Editing a minibinder against an OmpA family protein

The starting design is a helical minibinder of 78 residues, modelled against an OmpA family protein from Bacteroidota, or possibly one domain of it.

Target sequence: MKYCLLFLFTFLNIAAFAQDYKLEGNEVKIEKPVLFESGLAKLKPESTAALEIIKKYLDDKSYISLLRVECHTDNGGNENNNQLLSEKRAMTVCTALVKMGVDCKRLIAVGFGSTKPVADNGTAEGKVANRRISFINAALRSRPIGGMPVDGGGKVAGDICAQ

Starting design: SERIRRIVREARRLWREYAANPAAMARLERLVAEKGDDPTYEEIFAALGSDEADREPLYDLIGALDDEDADALLRAYQ

Co-folded model of the target and the binder:
Amino acid sequence: MKYCLLFLFTFLNIAAFAQDYKLEGNEVKIEKPVLFESGLAKLKPESTAALEIIKKYLDDKSYISLLRVECHTDNGGNENNNQLLSEKRAMTVCTALVKMGVDCKRLIAVGFGSTKPVADNGTAEGKVANRRISFINAALRSRPIGGMPVDGGGKVAGDICAQ
Amino acid sequence: SERIRRIVREARRLWREYAANPAAMARLERLVAEKGDDPTYEEIFAALGSDEADREPLYDLIGALDDEDADALLRAYQ
Repeated sequence: MKYCLLFLFTFLNIAAFAQDYKLEGNEVKIEKPVLFESGLAKLKPESTAALEIIKKYLDDKSYISLLRVECHTDNGGNENNNQLLSEKRAMTVCTALVKMGVDCKRLIAVGFGSTKPVADNGTAEGKVANRRISFINAALRSRPIGGMPVDGGGKVAGDICAQ
Repeated sequence: SERIRRIVREARRLWREYAANPAAMARLERLVAEKGDDPTYEEIFAALGSDEADREPLYDLIGALDDEDADALLRAYQ
């Protein structure tokens, strides 16, 4: 049946099309990791694939006028150092996206330190889950969506466009 | 009006393209059948925007509309 073959083809294309990212609320979830050198704000080369997905997402969706890049740590070590590291890491991700061609006005870098855990910091697995970068749709067509960028203890890492 | 017809046309295209939730489209079709060109932006958003699974086509709809329609839907989004 011709329509069954066409439907099967579109079903296969939909499955292949959907593997790069997923929207969960205002968050853009990606399967590729964003990784840093241990204790540093320097991106590992493996991070390039994740950043390419985000760049393509922003290129395809020009109406996303602000994407918030959030960096989170586990609760190990000094919290003031965790806050500063998270700010630098968020800035590094944004700067990398700008170098790839993303307009700096479409990005905001926010460091949360350890103030927003998603898992139990008492376990090794929980600490791994808490050490994360999140990509949040913060404005569509220049209108803010969702809450304040710093809710829960976040701090804006500085002006992306001044870098 | 022509604005409402444009919004409905774009929504049909996007929900088909994403293979999105048919219940949202059924609600929109009933709304248009009952009210013709008179539905409010709030009613259109309530029909389309209630399910998390439909977030991406709803974003693209907002992106495809002119500034006035997009602003109205974004106010209803909040």

Binding was never measured, so every structure and outcome here is a computed prediction.

The binder sits on the target's strands and loops, mainly through helices 4 and 5. Helix 4 sets Tyr59 into a largely hydrophobic patch, with Glu56 and Asp60 alongside, pairing with target Lys61. Helix 5 lays Leu74 against target Leu140, while Asp67 and Asp71 form salt bridges to target Arg141 and Arg143. Residues belong to the binder unless marked as the target's. Each design is made from, and compared with, the best so far: the incumbent.

1. Q: Leu74 in helix 5 rests against target Leu140 and Arg143. What does Leu74→Lys do? A: Predicted affinity is far lower, and the binder has no reliable placement. A hydrophobic contact is probably lost, with a positive charge arriving beside the target's arginine.

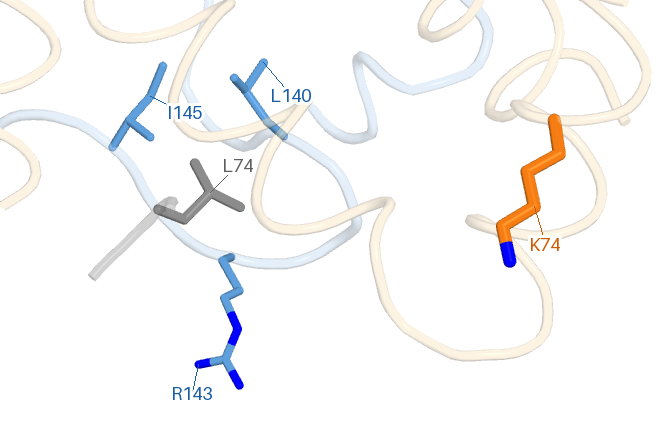
Leu74→Lys overlaid on the earlier pose by target Leu140, Arg143 and Ile145, with the old side chain gray, the new one orange and target residues blue. The close-ups each come from a single predicted structure, whose polar contacts are dashed; the description keeps to bonds found in a majority of the models.

2. Q: Tyr59 contacts target Leu23, Tyr63, Ile64, Asn137 and Leu140 and hydrogen-bonds to target Asn26. The backbones of Gly63 (helix 4) and Leu65 (the following loop) bond to target Arg141, and Arg75 (helix 5) lies near the like-charged target Arg143. How does Tyr59→Met/Gly63→Tyr/Leu65→Asn/Arg75→Glu fare? A: It ranks far worse, and no convincing complex forms. A bulky replacement for glycine might crowd target Arg141, but the four effects cannot be separated.

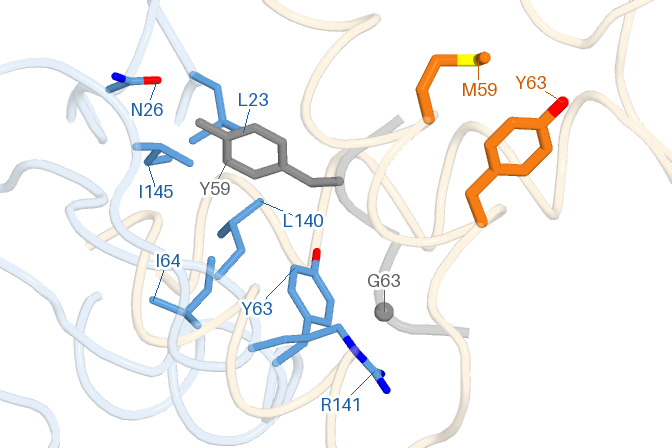
Tyr59→Met/Gly63→Tyr overlaid on the earlier pose, with target Leu23, Tyr63, Leu140 and Arg141.

3. Q: What happens with Tyr59→Leu, which removes the ring from the hydrophobic patch and the hydroxyl from target Asn26? A: Predicted binding is about the same, and the incumbent stays. Leucine reaches only target Leu23 and Tyr63, while Arg55 picks up target Leu23 and Gln78 meets target Ile145. Those gains may offset the losses.

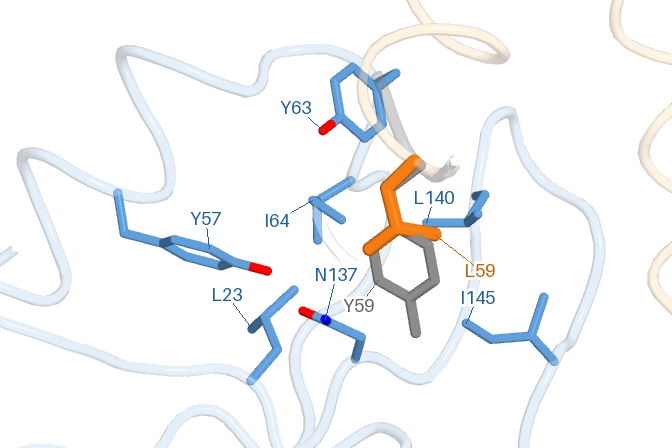
Tyr59→Leu among target Leu23, Tyr63, Ile64, Asn137 and Leu140.

4. Q: Glu2 and Glu17 (helix 1) and Glu68 (helix 5) have no lasting target contact, while Tyr59 occupies the patch. What about Glu2→Arg/Glu17→Arg/Tyr59→Leu/Glu68→Arg? A: Predicted binding is greatly reduced, and the docking becomes uncertain. Leucine alone was tolerated, which implicates the arginines or the combination. Their charge may suit this lysine- and arginine-bearing site poorly.

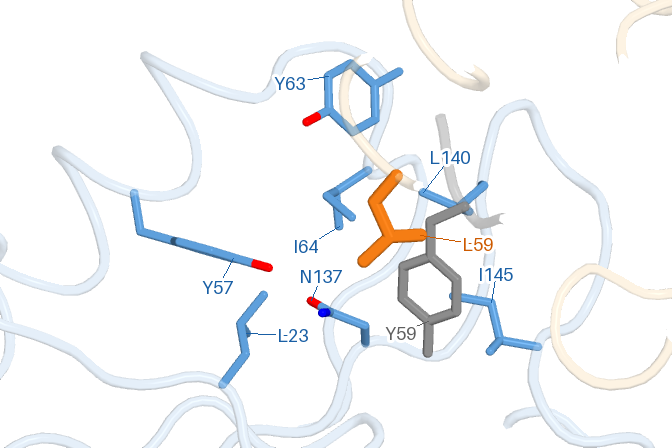
Tyr59→Leu with target Leu23, Tyr63, Leu140 and Ile145.

5. Q: Asp60 in helix 4 pairs with target Lys61 and hydrogen-bonds to target Tyr63 through both backbone and side chain. What follows from Asp60→Pro? A: The design ranks far worse and finds no trustworthy pose. Proline lacks the carboxylate and probably distorts the helix too.

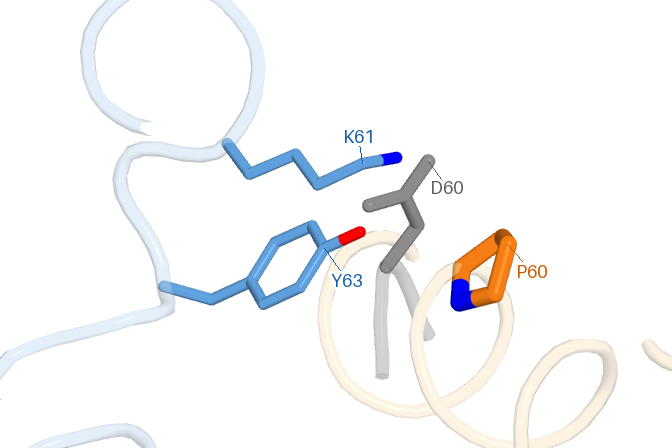
Asp60→Pro beside target Lys61 and Tyr63.

6. Q: Glu56 in helix 4 lies against target Leu23, hydrogen-bonds to target Tyr21 and forms a salt bridge with target Lys61. How does Glu56→Tyr compare? A: Predicted affinity is much lower, with the binder's position unresolved. A large, uncharged ring may fit badly at this partly polar spot.

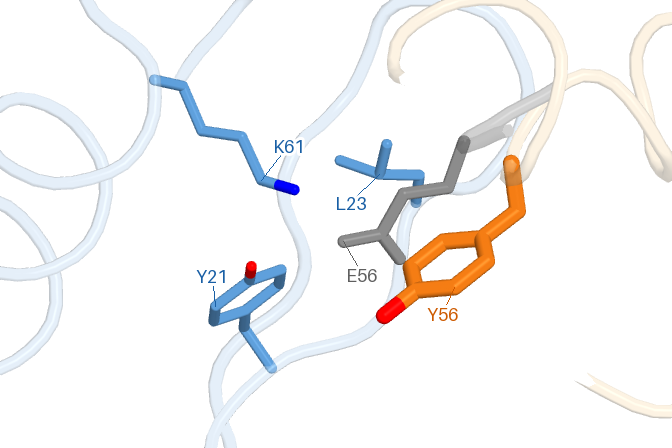
Glu56→Tyr beside target Tyr21, Leu23 and Lys61.

7. Q: Asp54, in the loop before helix 4, has no regular target partner, and Tyr59 spans the patch and target Asn26. What comes of Asp54→Asn/Tyr59→Phe? A: Predicted binding is improved, making this the incumbent. Phe59 retains target Leu23, Tyr63, Asn137 and Leu140 but loses target Asn26 and Ile64. Asn54 gains no partner, though Arg55 now leans on target Leu23. The patch may prefer a ring with no hydroxyl to bury, or the neutral loop residue may help.

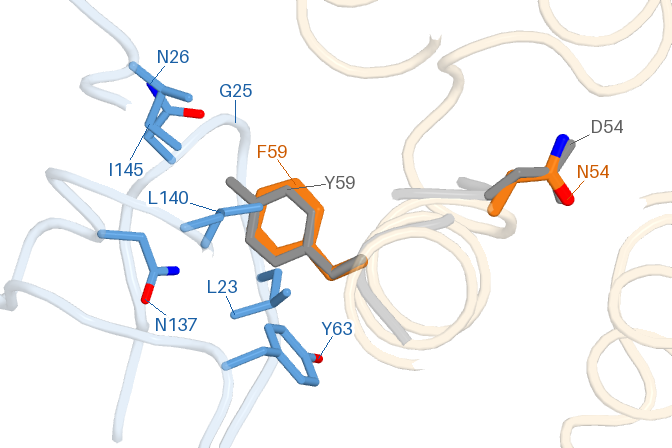
Asp54→Asn/Tyr59→Phe with target Leu23, Asn26, Tyr63 and Leu140.

8. Q: Ala76 in helix 5 makes no consistent contact with the target. Does Ala76→Leu matter? A: The design ranks better, and the edit is carried forward. Leucine stays clear of the target too, and Ile62 loses its contact with target Leu140, so the contacts do not explain the gain.

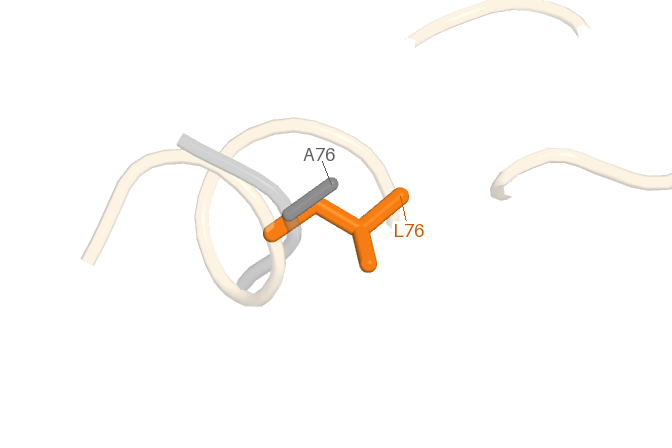
Ala76→Leu, with no target residue near enough to draw.

9. Q: Ala26 in helix 2 is also off the interface. What is the effect of Ala26→Glu? A: Predicted binding is essentially unchanged, so alanine stays. The glutamate finds no target partner, which is probably why it matters little.

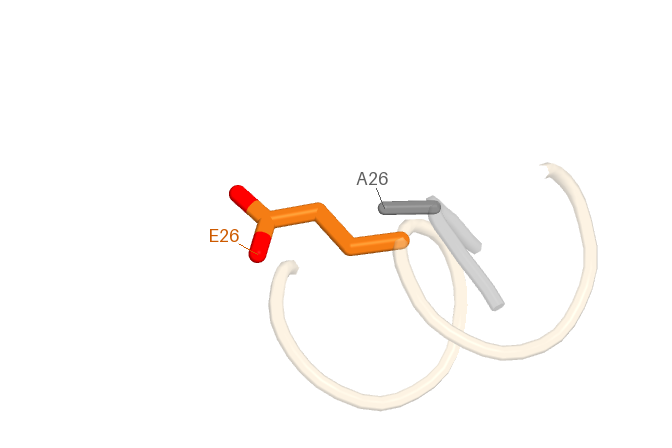
Ala26→Glu, with no target residue in drawing range.

10. Q: Arg55 in helix 4 rests on target Leu23 and bonds to the backbone of target Gly25. Glu56 now engages target Gln19 as well as Tyr21, Leu23 and Lys61. Where does Arg55→Glu/Glu56→Phe rank? A: Far worse. Glu55 only grazes target Leu23, and Phe56 holds nothing steadily. Phe59 gains target Ile145, but Glu52 lets go of target Glu24 and Gly25, and Tyr18 of target Lys61. The broad loss of polar contacts is a likely cause.

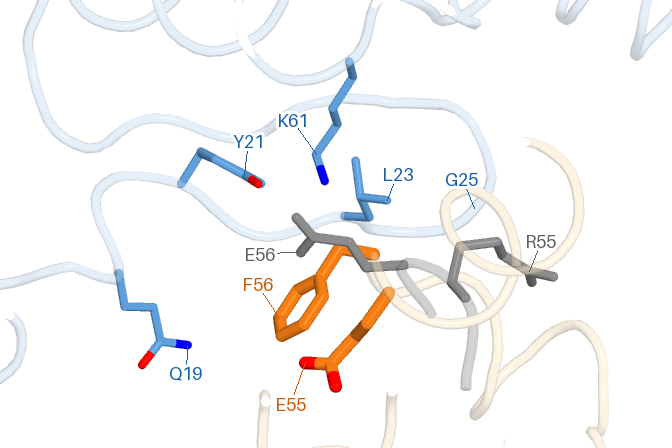
Arg55→Glu/Glu56→Phe with target Gln19, Tyr21, Leu23, Gly25 and Lys61.

11. Q: Loop residue Glu52 touches target Glu24 and bonds to the backbone of target Gly25. Glu17 (helix 1), Asp69 and Leu73 (helix 5) lack stable target contacts. What does Glu17→Arg/Glu52→Pro/Asp69→Ser/Leu73→Phe do? A: Predicted affinity is higher, and all four edits enter the incumbent. Backbone-to-backbone hydrogen bonds now join Pro52 to target Gly25 and Arg55 to target Leu23, and Phe59 reaches target Ile145. The bonds from Arg55 to target Gly25 and from Tyr18 to target Lys61 disappear. Proline may shape the loop for backbone pairing, although the other edits, still off the interface, could contribute.

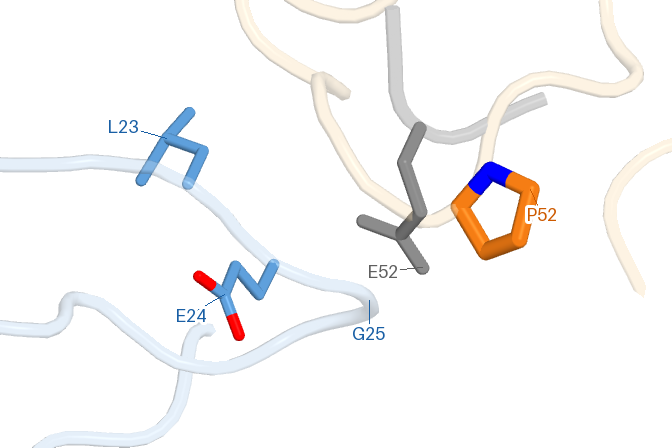
Glu52→Pro beside target Leu23, Glu24 and Gly25.

12. Q: Loop residue Ala53 brushes target Leu23 and Glu24, while Glu56 holds target Gln19, Tyr21, Leu23 and Lys61. How does Ala53→Lys/Glu56→Thr fare? A: It ranks about level and is not kept. Lys53 makes the same faint contacts, and Thr56 touches only target Leu23. Unless the lysine compensates, the glutamate's polar bonds seem dispensable here, suggesting that bulk was the trouble with the aromatic replacements.

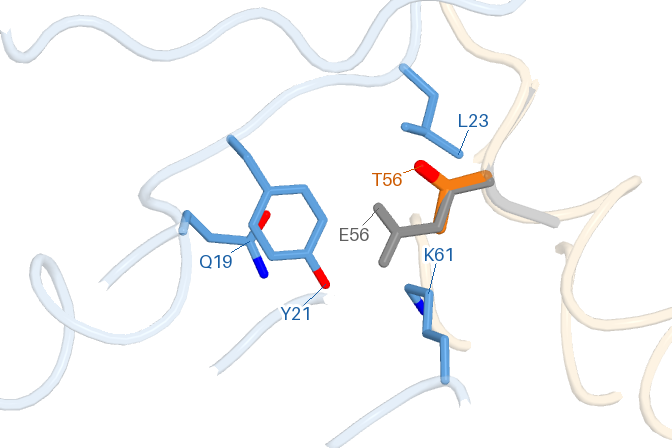
Glu56→Thr with target Gln19, Tyr21, Leu23 and Lys61.

13. Q: Asn54 now skims target Leu23, and Phe59 covers target Leu23, Tyr63, Asn137, Leu140 and Ile145. What happens on reverting both, Asn54→Asp/Phe59→Tyr? A: Predicted binding is sharply reduced. The binder shifts, and Asp54 leaves the target. Tyr59 drops target Asn137 and Ile145 and, along with Arg55, bonds to target Asn26, which Tyr77 releases. Both backbone-to-backbone bonds vanish. The hydroxyl may favor a competing pose, or the aspartate may unsettle the loop near target Glu24.

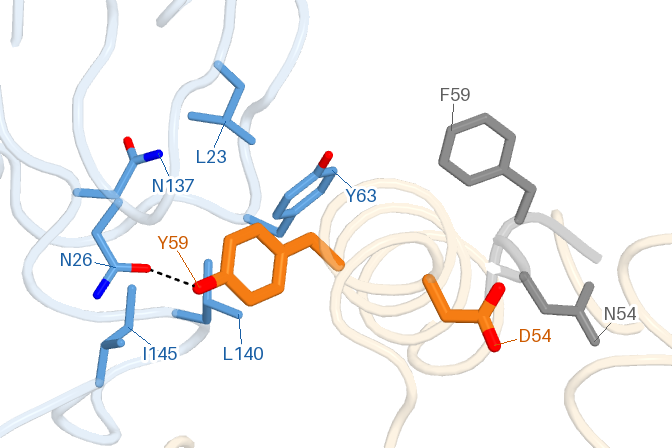
Asn54→Asp/Phe59→Tyr, with the old binder overlaid on the new pose by target Leu23, Asn26, Tyr63 and Leu140.

14. Q: With Pro52 paired to target Gly25 and Phe59 across the patch, what does Pro52→Glu/Phe59→Leu bring? A: Predicted affinity is lower. Leu59 reaches only target Tyr63 and Leu140. Glu52 still bonds to target Gly25 and Tyr18 regains target Lys61, but Arg55 loses its backbone pairing with target Leu23. Thinner packing and a looser loop could both be responsible.

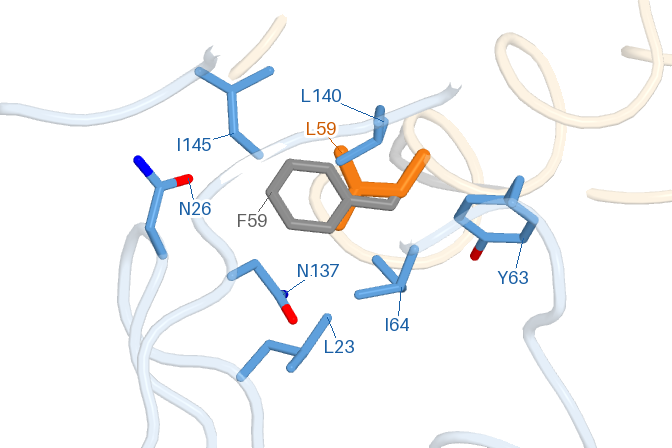
Phe59→Leu among target Leu23, Tyr63, Asn137, Leu140 and Ile145.

15. Q: Ala23 in helix 2 is off the interface, Pro52 and Asn54 meet target Gly25 and Leu23 respectively, and Phe59 fills the patch. What about Ala23→Glu/Pro52→Glu/Asn54→Asp/Phe59→Leu? A: The design ranks far worse, and its pose moves. Glu23 and Asp54 have no partners, Glu52 meets target Glu24 and Gly25, and Leu59 keeps only target Tyr63 and Leu140. Arg55 loses its backbone pairing, Asp60 no longer presses against target Tyr63, and Arg75 approaches target Arg143. The added acids at 23 and 54 are all that separate this from the previous design, and repulsion between the loop and target Glu24 is one possible reason.

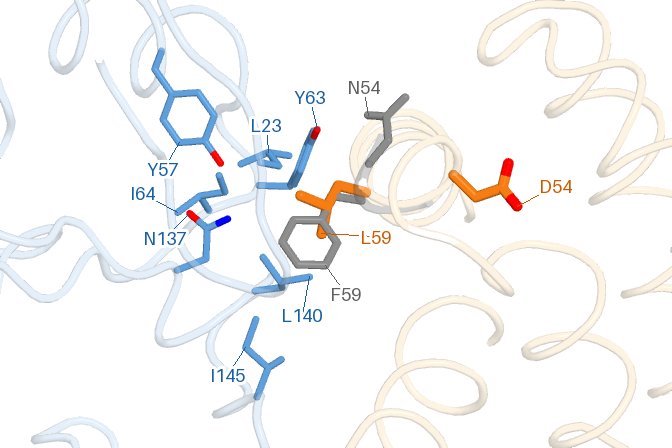
Asn54→Asp/Phe59→Leu with target Leu23, Tyr63 and Leu140.

16. Q: Asp71 in helix 5 forms a salt bridge with target Arg143. What does Asp71→Glu change? A: Predicted affinity holds roughly steady, and the incumbent remains. Glutamate keeps the bridge and adds packing against that arginine, so either length of acid appears to serve.

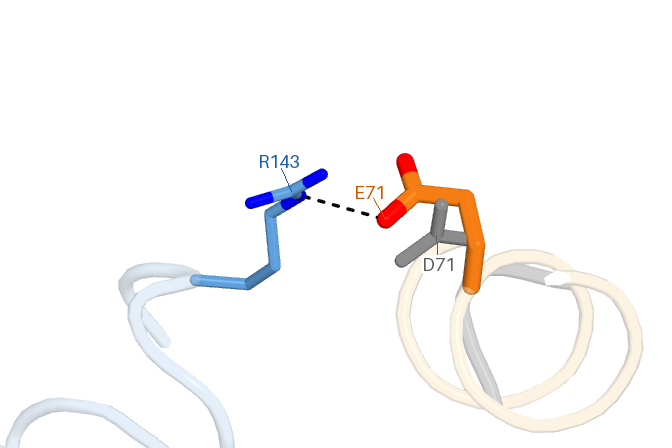
Asp71→Glu beside target Arg143.

The best overall is design 11, which carries Glu17→Arg/Glu52→Pro/Asp54→Asn/Tyr59→Phe/Asp69→Ser/Leu73→Phe/Ala76→Leu. It ranks far better than the start, and its interface is predicted with confidence.

Final design: SERIRRIVREARRLWRRYAANPAAMARLERLVAEKGDDPTYEEIFAALGSDPANREPLFDLIGALDDESADAFLRLYQ

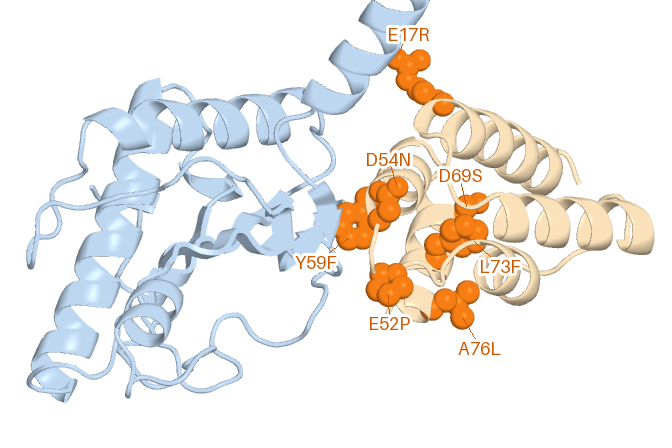
The final complex, with the target pale blue, the binder pale orange and side chains that differ from the start as orange spheres.

So what does this target want? The predictions favor a hydrophobic center: phenylalanine at 59 across target Leu23, Tyr63, Leu140 and Ile145, with Ile62 and Leu74 also against target Leu140. They favor proline at 52 and neutral asparagine at 54, in a stretch whose backbone pairs with target Gly25 and Leu23. The gains at 52, 54 and 59 all came in combinations, so their separate shares are unknown. Leucine at 76 helps on its own, for no reason the contacts reveal.

Around that center, the favored models place acids against the target's bases: Glu56 and Asp60 at target Lys61, Asp67 at target Arg141, and either acid at 71 for target Arg143. Position 56 also accepts threonine, at least alongside Lys53. The backbone at 62, 63 and 65 holds target Arg141, and Tyr77 bonds to target Asn26. The predictions argue against lysine at 74, proline at 60 and aromatic rings at 56 and, more tentatively, against acids at 52 and 54 or several acid-to-arginine swaps at once.